# Editing a nanobody against an ArsR/SmtB family regulator

The target is a metalloregulator of the ArsR/SmtB family of transcription factors, from Actinomycetota, and the binder is a 118-residue nanobody. Every structure and binding outcome here comes from computation, and none has been measured.

Target sequence: MRAISHRARRRILLLADRDAIAAGELSEALGLANATTSEHLKVLRKCGLVTLQRDGTWRRYRTDRARLRTLERWLGGVVGSLGDHPAQEQR

Starting nanobody: EVQLQASGGGLVQPGGSLRLSCAASGIAVSSLMMSWYRQAPGKQREVVATITRAGNLVYQDSVEGRFTISRDMAKNTVYLQMNSLKPEDTAVYFCNAVDYERGGKRYWGQGTQVTVSS

In silico complex, binder last:
Amino acid sequence: MRAISHRARRRILLLADRDAIAAGELSEALGLANATTSEHLKVLRKCGLVTLQRDGTWRRYRTDRARLRTLERWLGGVVGSLGDHPAQEQR
Amino acid sequence: EVQLQASGGGLVQPGGSLRLSCAASGIAVSSLMMSWYRQAPGKQREVVATITRAGNLVYQDSVEGRFTISRDMAKNTVYLQMNSLKPEDTAVYFCNAVDYERGGKRYWGQGTQVTVSS
């Protein structure tokens, strides 16, 4: 779950939902250095949460909603299997 | 040609509210990723709030819960509703747009001053 626990990566997923966005625009929207944004995008790409789309000379990133929903369902299943276990992580 | 006209700034007391407007001409706001930036004296310009073409919203931590970015397609305008204003919100506010249909070209409006002082 490390890929979605970082606040900046969650914000990238929100910004890139339904419309692909260039890395530079993600940096500007989040107030992050370009190198930091690139590191977050590498993490998100490796786990399949964003996909790279080429549009001419542009590299744009888009959230994979299907993969994100699969993760959401998996987390819901884990919580349900734990029964009355209280949430352990509050962020 | 694309032009952005920001307005709505002013002087308010702490706890007060203001609504900034950014009227666009030459392009529909639905085609743009739009952001509000602010710059306080002696500080670097910082992004405050963003609305994507798809309508997704992101806020700077210091304003989340107090500021709301929105858009009105009929008036071709983006707003920043600023509630619970604090002295640290004092800055010149700028609207910014990115046009992905034209190679990611970026446009800036002129600034509008917001001053929060008792």

Residues are numbered sequentially along each chain, without an antibody numbering scheme.

The starting design lays CDR2 across a target helix and the loop after it. Binder T52 and V58 rest against target L15, binder R53 pairs with target D19, and binder N56 hydrogen-bonds to the target backbone. Framework residues D61 and E64 form salt bridges with target R7 and R11.

On another target helix, E25 meets binder M33 from CDR1 and V98 and Y100 from CDR3, while target E28 and A29 meet binder Y37, V47 and T50. Each round edits the baseline, meaning the best design so far.

## Round 1: V58->W

Against the target, the V58->W form is predicted to perform far worse than the baseline. This CDR2 valine sits against target R11 and L15, and with tryptophan no reliable binding pose emerges. The double ring is probably too bulky to lie against that helix. Valine stays.

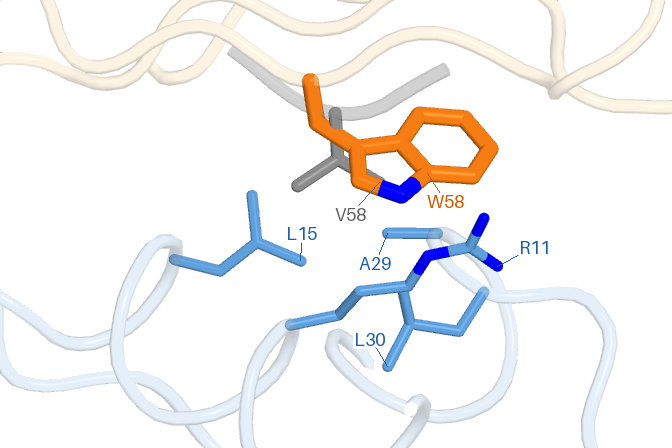
V58->W beside target R11, L15, A29 and L30, with the old side chain in gray, the new one in orange and target residues in blue. Dashes in these pictures mark polar contacts in a single prediction; the description keeps to bonds found in a majority of the models.

## Round 2: L57->I

L57->I is expected to strengthen the complex. The CDR2 leucine has no consistent contact with the target, and isoleucine only grazes target L14, so contacts do little to explain the gain. Branching closer to the backbone may help steady CDR2. The baseline now includes I57.

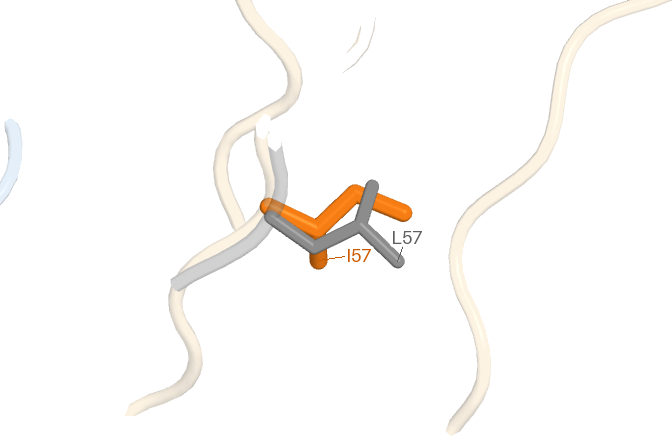
L57->I, with no target residue near enough to draw.

## Round 3: A54->D

For the binder carrying A54->D, modelled association is strongly disfavored relative to the baseline. This CDR2 alanine touches target R18 and hydrogen-bonds to it through the backbone. Aspartate makes a salt bridge with that arginine but also approaches the negative target D17, whose backbone bond to binder N56 disappears. Repulsion and disturbed neighbors plausibly outweigh the new bridge, and the edit is dropped.

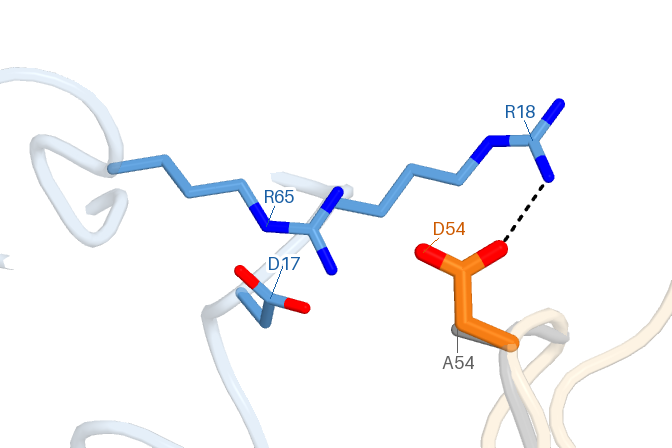
A54->D near target D17, R18 and R65, with the old binder laid onto the new pose.

## Round 4: R53->S

Predicted binding after R53->S is worse than that of the baseline. The CDR2 arginine lies against target D19 and pairs with its charge, whereas serine hardly reaches it. A new backbone hydrogen bond from binder A54 to target D19 apparently cannot replace the salt bridge, so arginine remains.

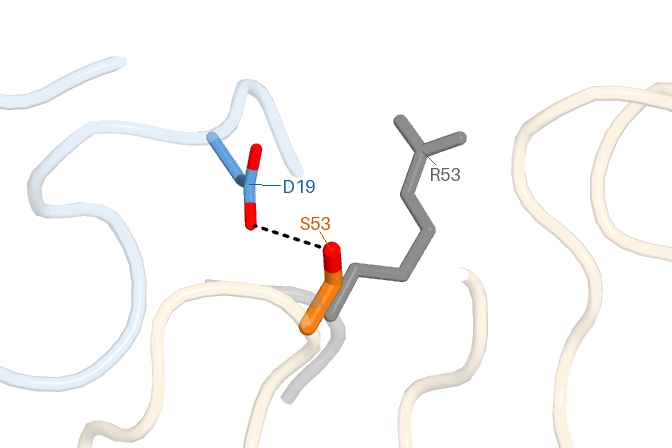
R53->S beside target D19.

## Round 5: G103->D

The G103->D form is computed to perform on a par with the baseline. Glycine in CDR3 just brushes target W58, while aspartate rests against it and adds a hydrogen bond. The cost of drawing a charged group partly out of water may cancel the benefit. The baseline keeps glycine.

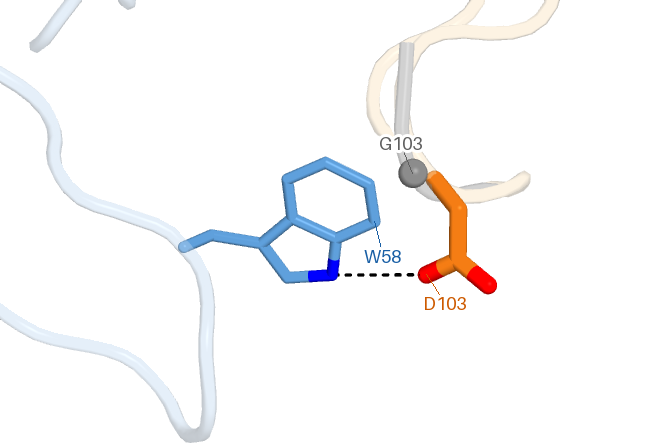
G103->D beside target W58.

## Round 6: Y100->W

Y100->W is expected to weaken the complex greatly. The CDR3 tyrosine fits against target I21, E25 and R60, with a backbone hydrogen bond to that arginine. Tryptophan keeps these neighbors and adds target A20, but loses the bond, perhaps because the larger ring displaces the loop. Even with a new salt bridge from binder R106 to target E28, the edit is not kept.

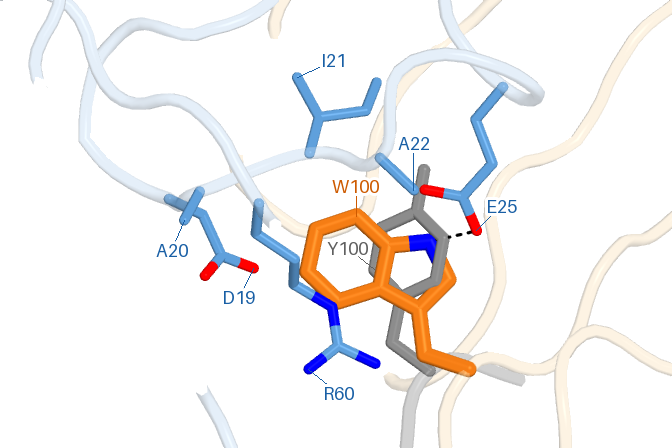
Y100->W among target D19, A20, I21, A22, E25 and R60.

## Round 7: M33->E

With M33->E, predicted association is heavily disfavored relative to the baseline. The CDR1 methionine lies against target E25, and the glutamate variant cannot be placed on the target with confidence. Setting one negative charge against another is the likely problem. Methionine is retained.

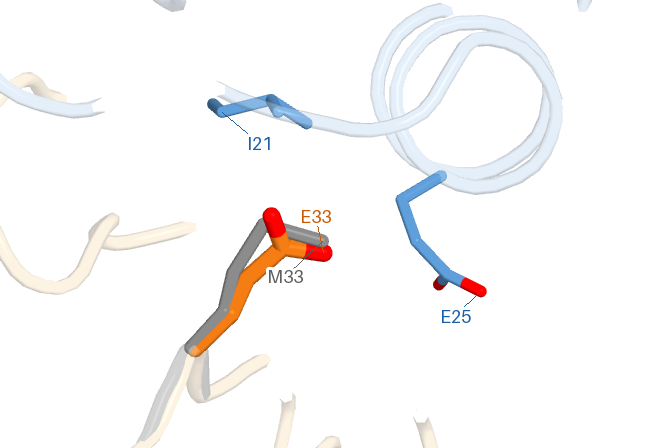
M33->E near target I21 and E25, with the variant laid onto the earlier design's pose.

## Round 8: G104->R

Modelled binding after G104->R is better than that of the baseline. This CDR3 glycine makes no lasting contact, but arginine forms a salt bridge with target E25 and leans on target W58. Its flat, positive tip suits a site with both an acid and an aromatic ring. Binder Y100 also gains hydrogen bonds to target E25 and the backbone of target A22. R104 joins I57 in the baseline.

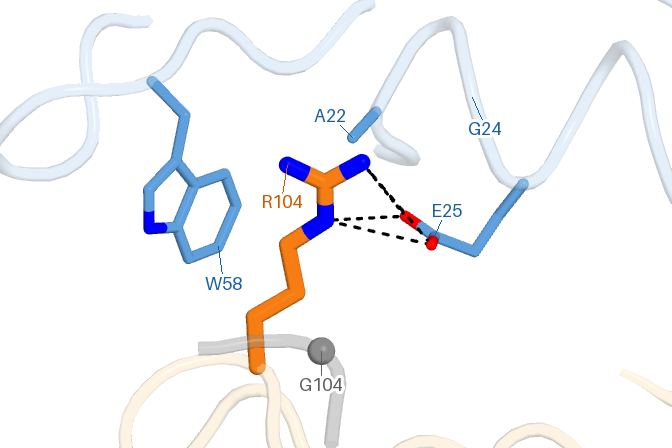
G104->R with target A22, G24, E25 and W58.

## Round 9: T52->L

Against the target, the T52->L form is predicted to do much worse than the baseline. The CDR2 threonine nestles against target L15 and I21, and leucine leaves the binder without a dependable pose. Those neighbors are hydrophobic, but there may be no room for a longer side chain. Threonine stays.

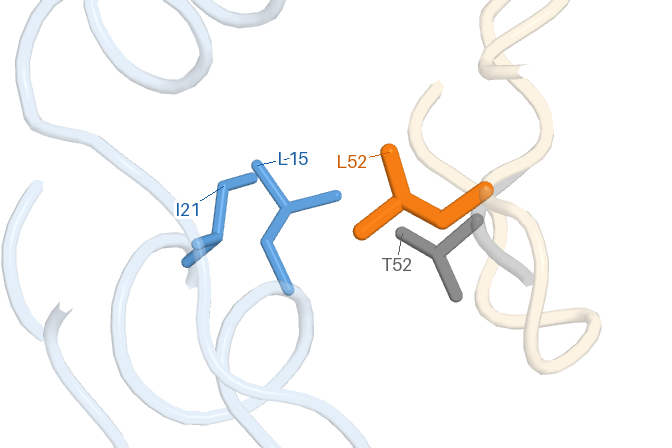
T52->L beside target L15 and I21.

## Round 10: M33->F

M33->F is expected to make the complex stronger. Both side chains contact target I21 and E25, so the gain may come from a rigid ring filling this CDR1 site better than a flexible chain. Elsewhere, binder N56 adds a hydrogen bond to the backbone of target L15, while binder Y100 stops packing against target A22. F33 is carried forward with I57 and R104.

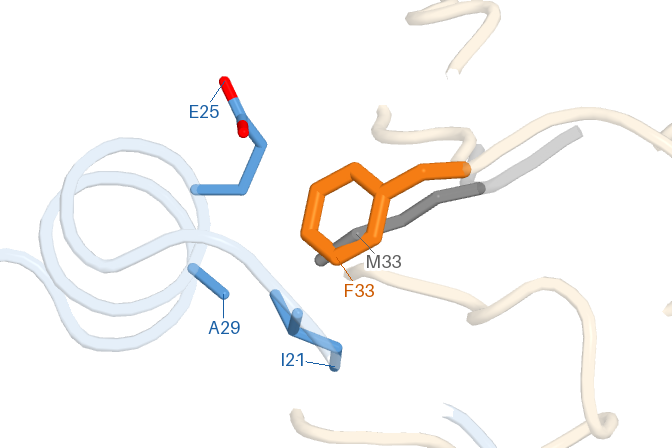
M33->F with target I21, E25 and A29.

## Round 11: T52->L

For the binder carrying T52->L, now alongside F33, computed association is strongly disfavored relative to the baseline. Threonine here touches target I21, and leucine again yields no trustworthy pose. The same result with either residue at binder position 33 suggests a constraint at position 52 itself. The edit is discarded.

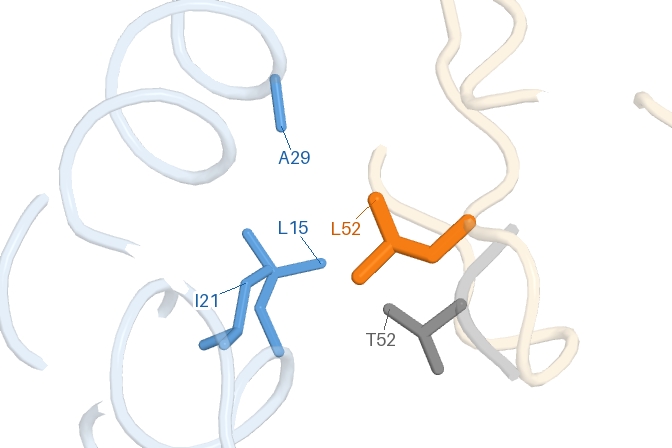
T52->L with target L15, I21 and A29.

## Round 12: Y100->H

Predicted binding after Y100->H is worse than the baseline's. Tyrosine now contacts target I21, E25, W58 and R60, and hydrogen-bonds to target E25 and the A22 backbone. Histidine only skims target A20, E25 and R60, and binder Y37 loses its bond to target E28. The smaller ring seems unable to span the site, so tyrosine remains.

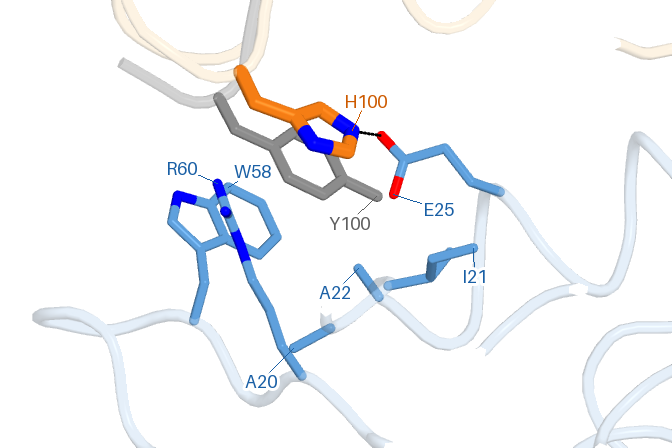
Y100->H among target A20, I21, A22, E25, W58 and R60.

## Round 13: N56->Y

The N56->Y form is modelled as performing far worse than the baseline. This CDR2 asparagine hydrogen-bonds to target R18 and to the backbone of target L14, L15 and D17. Tyrosine touches target L14 and bonds to target D17, but gives up that network. Binder F33, T50 and T52 also lose contacts, though others appear, suggesting that the ring shifts the whole fit. Asparagine stays.

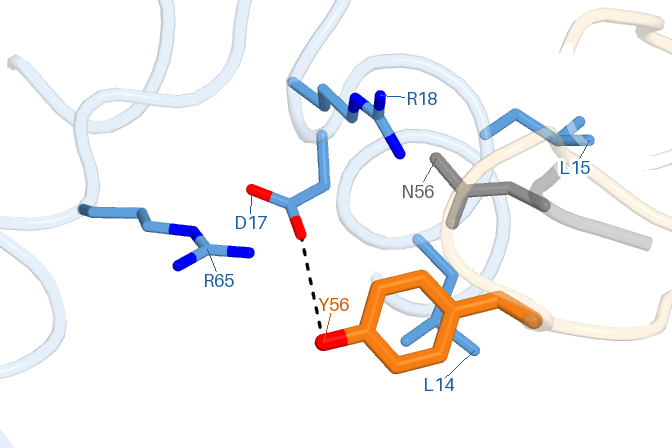
N56->Y with target L14, L15, D17, R18 and R65.

## Round 14: S31->R

S31->R is expected to leave the strength of the complex about unchanged. Neither residue at this CDR1 position keeps in touch with the target, so the added charge appears to have no partner. The baseline keeps serine.

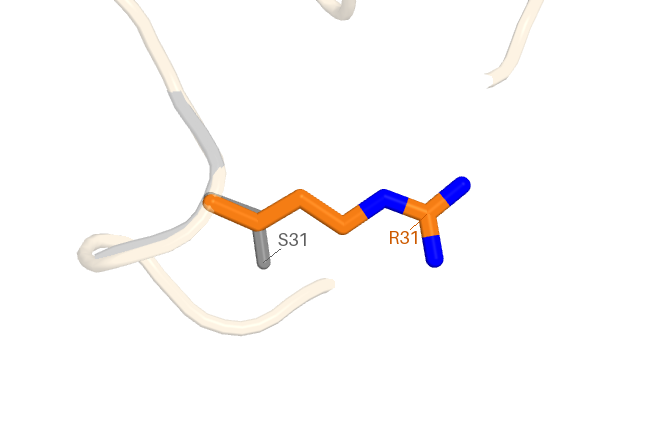
S31->R, with no target residue near enough to draw.

## Round 15: N56->S

With N56->S, predicted association is disfavored relative to the baseline. Serine still touches target L14 and bonds to its backbone, but the bonds to target L15, D17 and R18 are gone. A small polar group seems to do part of the amide's job, which may be why it costs less than tyrosine. The edit is not kept.

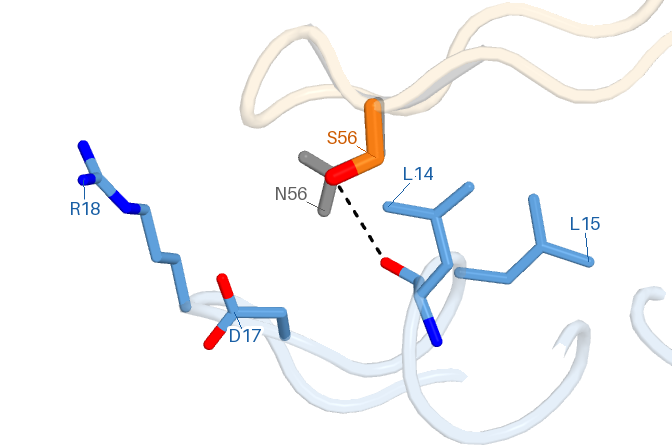
N56->S with target L14, L15, D17 and R18.

## Round 16: V98->H

Computed binding after V98->H is far worse than that of the baseline. The CDR3 valine simply rests on target E25, and histidine adds hydrogen bonds to target E25 and E28. However, binder Y37 loses its bond to target E28, and binder T52 and N56 lose contacts too. The ring probably makes its bonds at the expense of the surrounding fit. Valine remains.

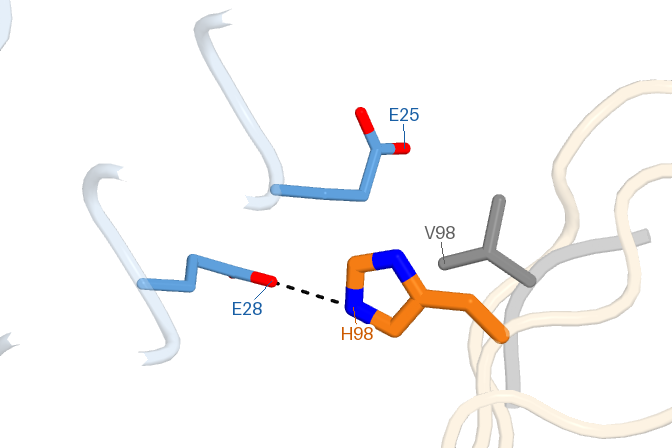
V98->H beside target E25 and E28.

## Round 17: N56->D

Against the target, the N56->D form is predicted to fare much worse than the baseline. Aspartate has nearly the shape of asparagine and still touches target L14, but the hydrogen bonds vanish. It cannot donate to backbone carbonyls and brings a negative charge close to target D17, both likely reasons for the loss. The baseline is unchanged.

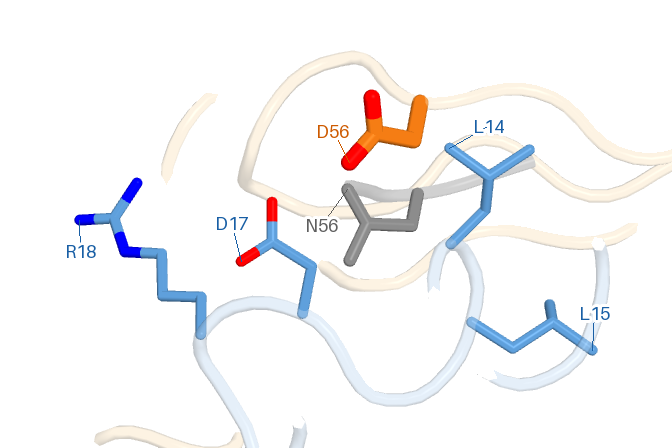
N56->D with target L14, L15, D17 and R18.

## Round 18: F33->Q

F33->Q is expected to weaken the complex severely. Phenylalanine lies against target I21 and E25, while glutamine holds no stable contact. Binder T52 also parts from target I21, and binder Y100 from target W58. Since glutamine is neutral, the earlier glutamate result may reflect lost hydrophobic packing as well as charge. Phenylalanine stays.

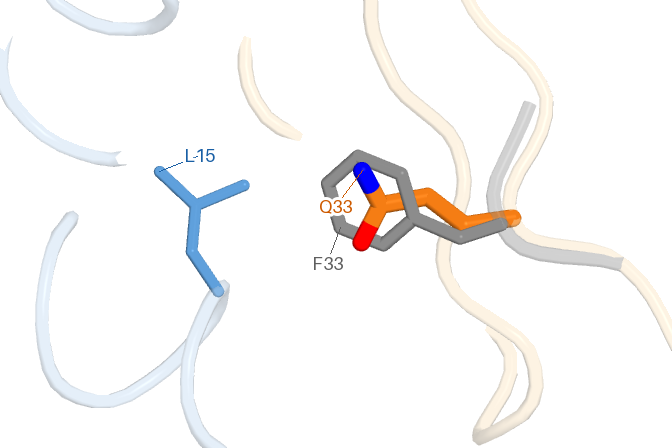
F33->Q near target L15, with the old binder laid onto the new pose.

## Round 19: V98->M

For the binder carrying V98->M, modelled association is disfavored relative to the baseline. Methionine touches target E25 as valine does, but binder N56 loses its bond to the backbone of target L15, and binder R104 leaves target A22. As with histidine, extra bulk may unsettle the interface. Valine is retained.

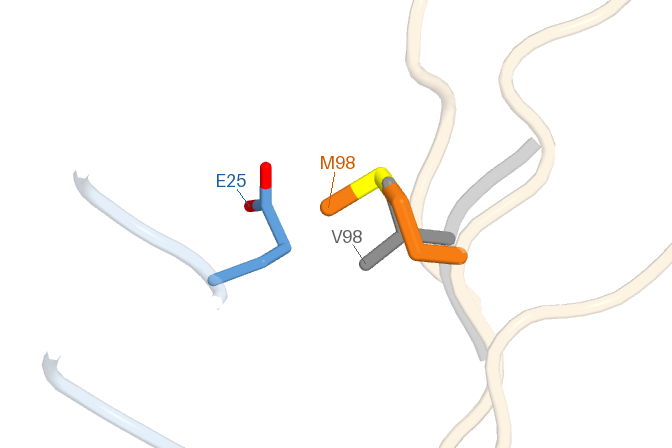
V98->M beside target E25.

## The best design: M33->F/L57->I/G104->R

Final sequence: EVQLQASGGGLVQPGGSLRLSCAASGIAVSSLFMSWYRQAPGKQREVVATITRAGNIVYQDSVEGRFTISRDMAKNTVYLQMNSLKPEDTAVYFCNAVDYERGRKRYWGQGTQVTVSS

This design is predicted to bind far better than the starting nanobody, and its interface is modelled with confidence.

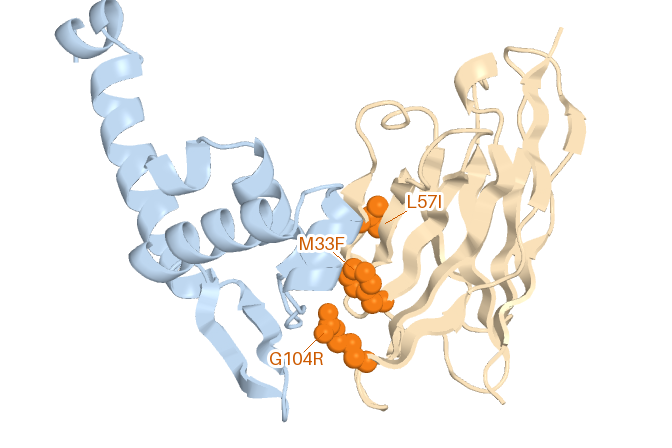
The whole final complex, with the target in pale blue, the binder in pale orange and the side chains of M33->F/L57->I/G104->R as orange spheres.

## What this target wants from a binder

Around target I21 and E25, the predictions favor close packing bordered by positive charge. Binder position 33 does best with a hydrophobic side chain, phenylalanine ahead of methionine. Position 98 prefers compact valine, and position 100 prefers tyrosine to either tryptophan or histidine. Binder R104 reaches target E25 and W58, while binder R106 pairs with target E25 and E28.

Along target L14 to D19, the predictions favor precise polar contacts from CDR2: asparagine at 56 to bond with the target backbone, and arginine at 53 to meet target D19. Small residues suit binder positions 52, 54 and 58, and isoleucine helps at 57 for reasons the contacts leave open. The framework contacts with target R7, R11, E28 and A29 persist, though no edit tests them.

The predictions argue against acids near target D17 or E25, polar replacements at binder position 33, and extra bulk at binder positions 52, 56, 58 and 98. They favor new hydrogen bonds and salt bridges only where the surrounding fit survives.